Interviewer: An exposed phenylalanine juts from a helix of our target, a response regulatory domain-containing protein from Alphaproteobacteria.

The target reads: MAPSVSPLRIFYLEDNPLIVFHIEAMIEDLGYVFAGSASSFADLVGRIETIEVDGVLVDIDLADGRTGPAAAKWLRQRGIPSIFVTGQEAIAAEYPETALATIGKPVSESELAEKLELFRLTSSTSKTI

The starting minibinder reads: QSSSLSERQLEIFEEFLKESGLSPDKLSKDELIEFAKKLAEKTIELFREEAEEKGLSEREYRRFARKVDRRFKRIAELLWEEAKKQ

Here is the predicted structure of the unmutated complex.
Amino acid sequence: MAPSVSPLRIFYLEDNPLIVFHIEAMIEDLGYVFAGSASSFADLVGRIETIEVDGVLVDIDLADGRTGPAAAKWLRQRGIPSIFVTGQEAIAAEYPETALATIGKPVSESELAEKLELFRLTSSTSKTI
Amino acid sequence: QSSSLSERQLEIFEEFLKESGLSPDKLSKDELIEFAKKLAEKTIELFREEAEEKGLSEREYRRFARKVDRRFKRIAELLWEEAKKQ
């Protein structure tokens, strides 16, 4: 049995500051650490090197276009798991191997709690993928 | 209450006020709560189309909306309490 670990650090790729504000509060209420946010794929690339994250929530449509799927692929190549959080579930379904799961907007606290645990299971059972 | 989260959330809420042309020190408690209510309404409306596409029942959407509204009202009340300590 893997040992208990500290709270997971969750980053959020989302371009609407009201949605970020809402989701940040949910993440913290659930006992995770909010590691930050970026509004575009380009910003993510510049920020990810300065932070340590256990998983990334990714919207399909961002400030620099429909770059969410590309961002999720980029994260996966770097060994960072992601979960789509989007109202574009049909688009997310076109990328079934890219993210661990999809959460449809609006995000419920219970669904977020359930899905965020996928990051914990991945982190605790495999350190090198 | 998480003190680091509350402080960050208060700072962001103050930024929303400033972006709307409002000064926190010139608002009554009722005006702060009304502003928070408007932010909650904007946030809830941002999800309306997605909720319909997801097939949320009216009851599920109302529950979501109440949680958003309560969270924004709590932040406005915290800001008011901080302002009273000046």

How do they meet?

Designer: Three binder helices cover the target's F21, L18 and I19, reaching to its loop at K105 and P106. All structures and outcomes here are computed, not measured, with each mutation's effect inferred from how a prediction rates the interface.

Interviewer: What does R66->Q do?

Designer: R66, in binder helix 3, has no lasting contact with the target. The mutant ranks about the same, and glutamine finds no partner either. Arginine stays.

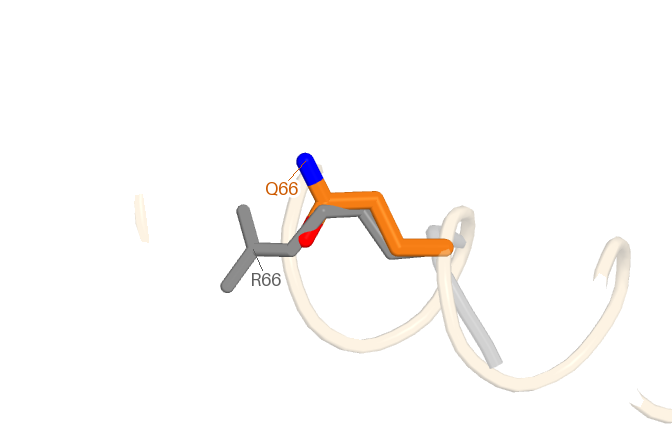
R66->Q, with no target residue near enough to draw; close-ups show old side chains gray, new ones orange and target residues blue. Throughout, dashed lines are the polar contacts of just the one model drawn; the text counts only contacts that most of the models share.

Interviewer: And F16->Y + F47->E?

Designer: F16 in helix 1 lies against target P17, L18 and F21, while F47 in helix 2 covers target I19, K105 and P106. The pair ranks far worse, with no reliable placement of the binder. Burying a hydroxyl or a charge is probably costly, but their effects can't be separated.

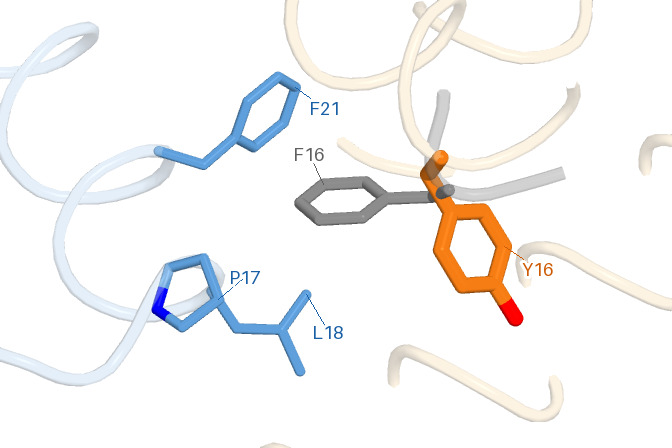
F16->Y, overlaid on the earlier pose, beside target P17, L18 and F21.

Interviewer: What about Q9->I + F64->Q?

Designer: Q9 in helix 1 touches target F21, and F64 in helix 3 meets target P106. Predicted binding weakens sharply, and the docking is uncertain. Losing either the aromatic cover over proline or glutamine's polar tip could be responsible.

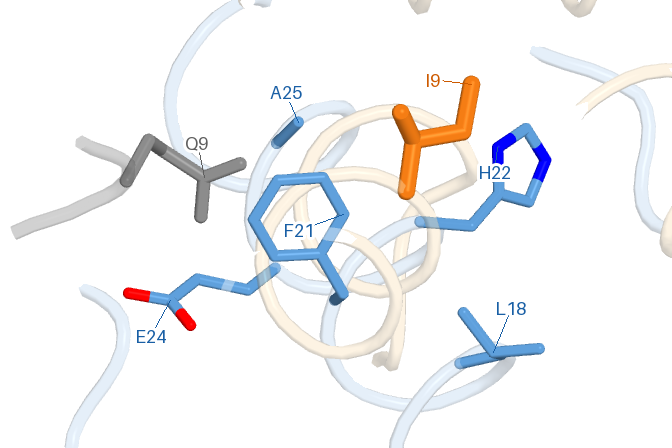
Q9->I, overlaid on the earlier pose, near target F21, E24 and A25.

Interviewer: How does T43->W fare?

Designer: T43 in helix 2 only grazes target L18 and H22. Tryptophan ranks far worse and leaves no trustworthy pose. Its large rings probably don't fit there.

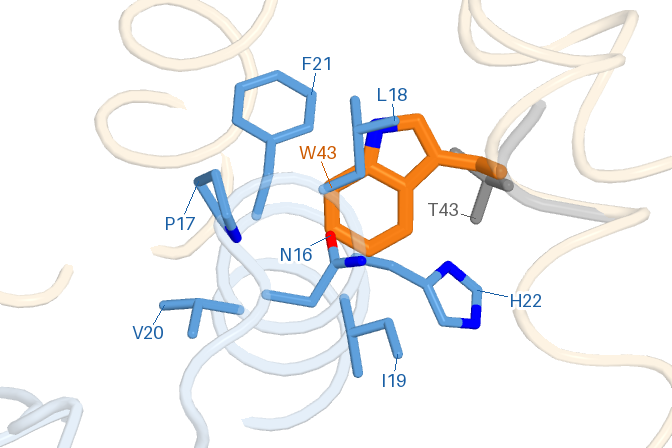
T43->W, overlaid on the earlier pose, near target L18, I19 and H22.

Interviewer: And Q9->H + A51->Y?

Designer: Q9 rests on target F21, and A51 in helix 2 on target P106. This mutant ranks far worse, without a dependable bound arrangement. Tyrosine may crowd the proline, though histidine could contribute.

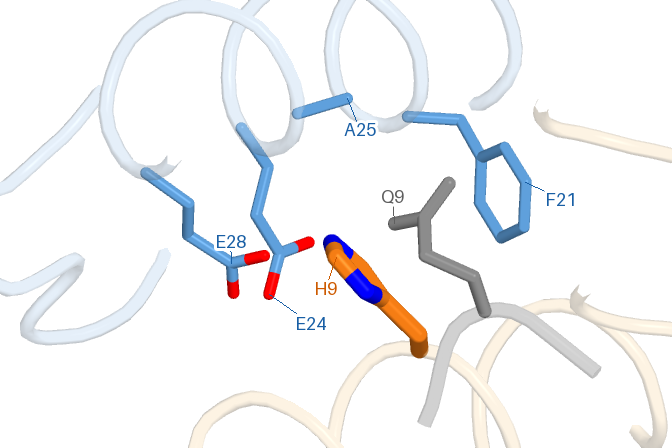
Q9->H with target F21, E24, A25 and E28.

Interviewer: What happens with I75->A?

Designer: I75 in helix 3 brushes target F21. Alanine ranks better, making this the current lead. It too only brushes the ring, but binder Q9 gains a hydrogen bond to that residue's backbone, T43 settles against target L18, and binder V68 meets target H22. A smaller side chain may let the helices sit closer.

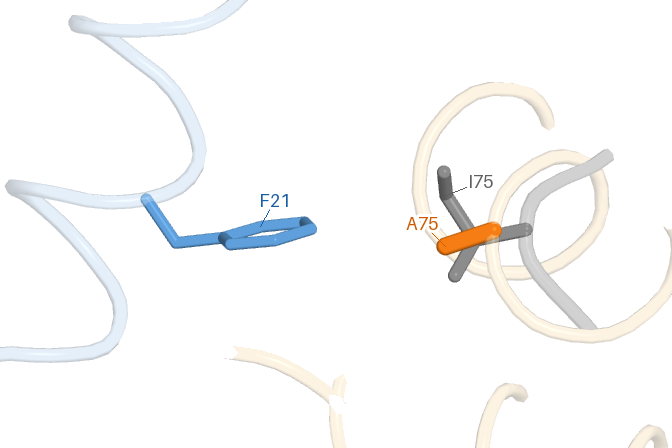
I75->A beside target F21.

Interviewer: On that background, S2->N + E50->D?

Designer: S2, in a loop, has no steady partner, while E50 in helix 2 touches target G87 and K105. The pair is predicted to strengthen binding, and both carry forward. N2 stays free, D50 touches only target K105, and binder R71 gains packing against target H22. The shorter acid may fit better beside the lysine, but neither mutation is tested alone.

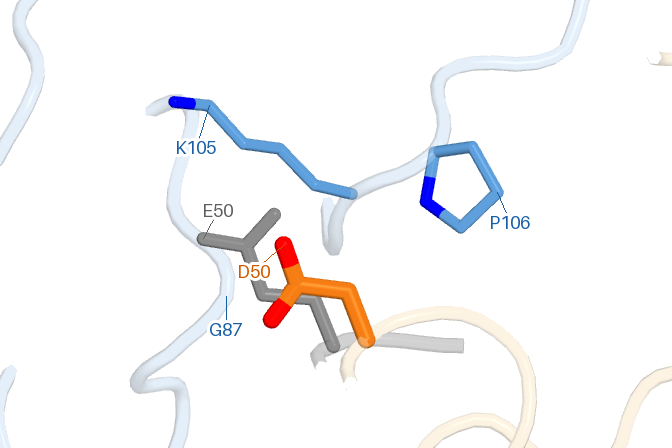
E50->D with target G87, K105 and P106.

Interviewer: What of L39->M + K54->N?

Designer: Both sit in helix 2. L39 contacts target L18, and K54 hydrogen-bonds to the target backbone at G104 and P106 while forming a salt bridge with target E111. The mutant ranks worse. Methionine keeps leucine's contact, but asparagine offers only a backbone hydrogen bond to target K105. Lysine's reach and charge are the likelier loss.

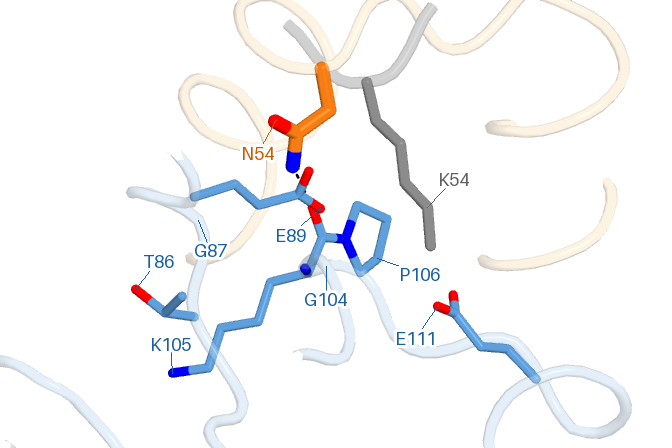
K54->N with target G104, K105, P106 and E111.

Interviewer: And R71->A?

Designer: In the current lead, R71 of helix 3 lies across target H22 and M26 and pairs with target D29 and E109. Alanine ranks far worse. It merely skims target F21 and A25, and binder F16 loses that phenylalanine, although binder K67 picks up target E109. Lost bulk, lost charge or both could explain it.

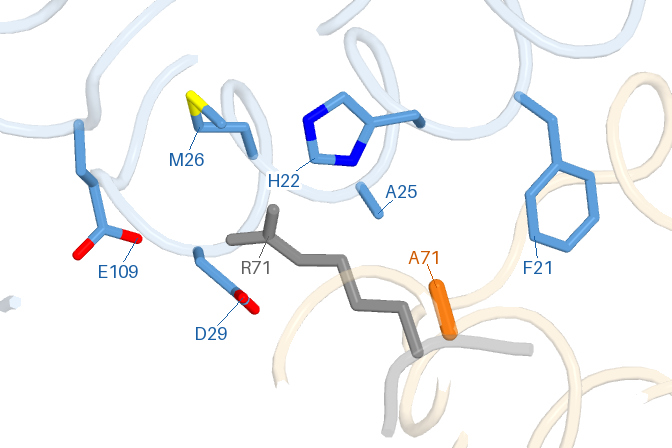
R71->A with target H22, M26, D29 and E109.

Interviewer: How about Q9->I + T43->M?

Designer: Q9 now touches target F21, E24 and A25, with its backbone hydrogen bond to F21, and T43 sits lightly by target L18 and H22. Predicted binding falls steeply, and the pose is unresolved. Isoleucine can't make that bond, and methionine may overfill threonine's space.

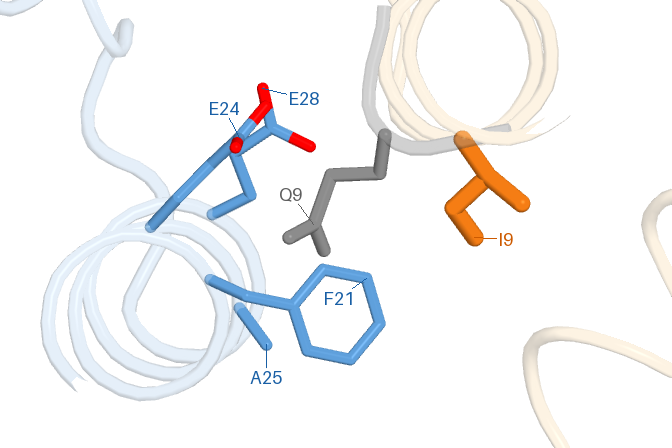
Q9->I with target F21, E24, A25 and E28.

Interviewer: And Q9->I + K54->W?

Designer: Q9 has those same contacts, and K54 links to target G104, P106 and E111. This ranks far worse, with no credible docking. Tryptophan can't replace the salt bridge, but every mutant containing Q9->I has fared badly, so the cause is ambiguous.

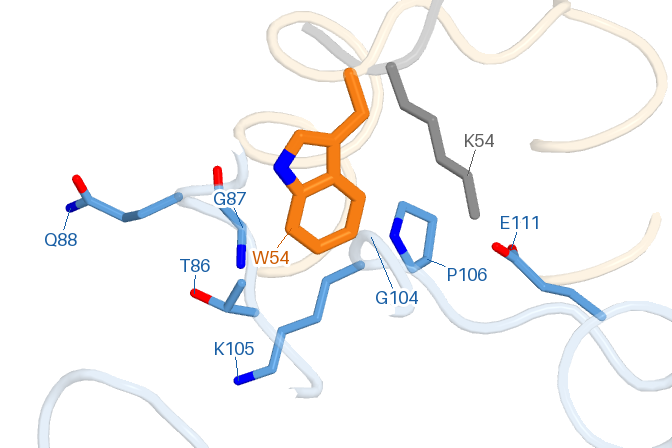
K54->W, overlaid on the earlier pose, near target G104, P106 and E111.

Interviewer: What does F47->L + E53->R do?

Designer: F47 covers target I19, K105 and P106, while E53, also in helix 2, has no regular partner. The mutant ranks far better and becomes the current lead. Leucine keeps the same neighbors, and R53 hydrogen-bonds to the backbone of target G87. Binder K67 gains a salt bridge with target E109, while binder L46 leaves target I19. The gain may come from arginine's reach, leucine's fit or both.

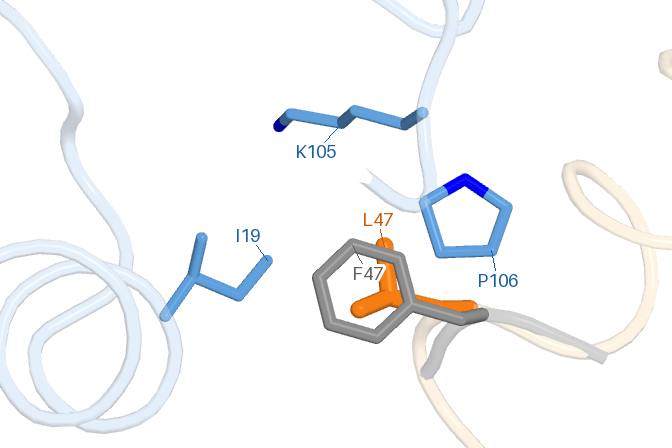
F47->L with target I19, K105 and P106.

Interviewer: And F72->I?

Designer: F72 in helix 3 presses against target L18 and F21. Isoleucine is predicted to weaken binding greatly. It touches target F21 and H22 instead, and binder R8 loses its salt bridge to target E24 and nears the like-charged target R47. The flat ring probably holds the helices in register.

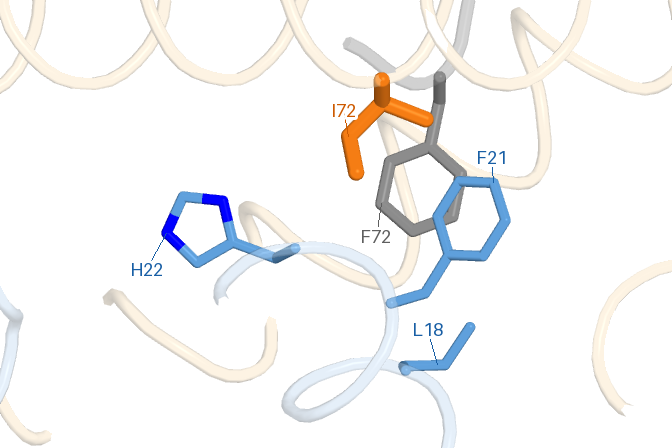
F72->I with target L18, F21 and H22.

Interviewer: What about Q9->M + A75->L?

Designer: Both residues now rest on target F21. The pair ranks worse. Both replacements keep that contact, and methionine adds target E24 and A25, but binder K67 and V68 lose target E109 and H22, respectively. Restored bulk at 75 may undo the closer seating, though methionine could share the blame.

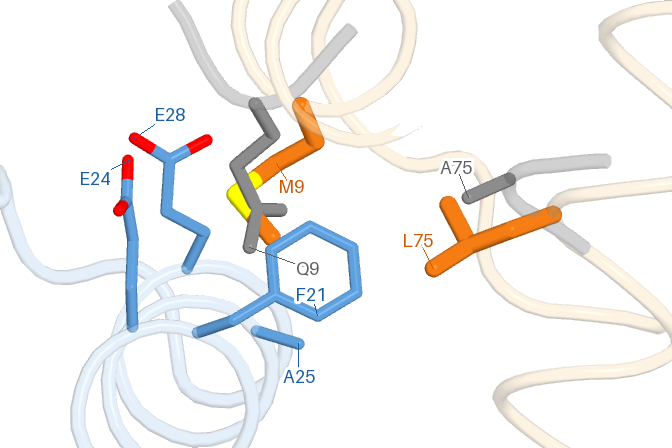
Q9->M + A75->L with target F21, E24, A25 and E28.

Interviewer: How does R8->S + R71->I fare?

Designer: R8 in helix 1 touches target F34 and pairs with target E24. R71 covers target H22, A25 and M26 and bridges to target D29 and E109. The ranking hardly moves, so the current lead stands. Serine hydrogen-bonds to target E24, isoleucine meets target F21 and A25, and binder F64 gains target H22. Given alanine's result, bulk at 71 seems more important than charge.

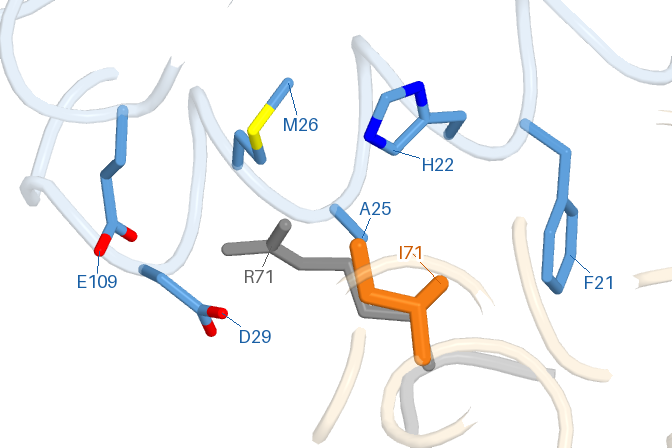
R71->I with target F21, H22, A25 and D29.

Interviewer: And E52->K + R71->I?

Designer: E52 in helix 2 has no stable target contact, and R71 has those just described. Predicted binding is essentially unchanged, and neither mutation is kept. K52 stays unengaged, while isoleucine again meets target F21 and A25, suggesting that nonpolar packing can offset the lost salt bridges.

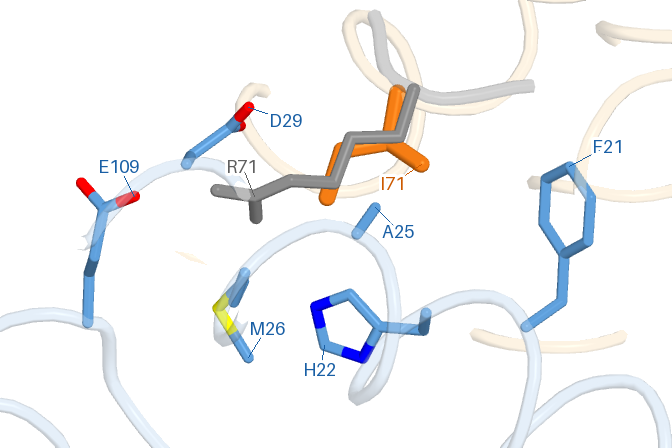
R71->I with target F21, A25, M26 and E109.

Interviewer: Which design ranks best overall?

Designer: The one carrying S2->N + F47->L + E50->D + E53->R + I75->A. It ranks far better than the start, with a confidently predicted interface.

Its sequence is: QNSSLSERQLEIFEEFLKESGLSPDKLSKDELIEFAKKLAEKTIELLREDAERKGLSEREYRRFARKVDRRFKRAAELLWEEAKKQ

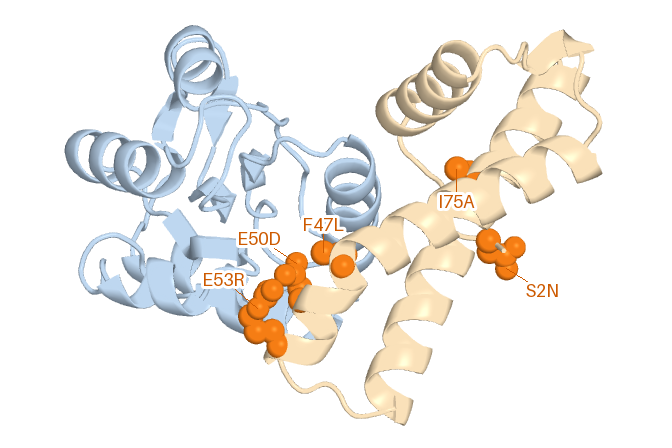
The final complex, target pale blue and binder pale orange, with side chains that differ from the start as orange spheres.

Interviewer: What does this target want from a binder?

Designer: The predictions favor nonpolar cover over target L18 and F21, supplied by binder I12, F16, L39, L46 and F72, whose ring isoleucine doesn't replace. Nearby, they favor small side chains at binder 43 and 75, and a substantial one at 71, either arginine or isoleucine.

Around target P106, the favored design has binder L47, A51 and F64, edged by D50 and by the long, basic R53 and K54, which reach the target backbone. These preferences, like that for glutamine at 9, rest on paired mutations and are less certain.

The predictions argue against tryptophan at 43 and alanine at 71 and, more tentatively, against bulk at 51 or 75 and added polarity at 16, 47 or 64.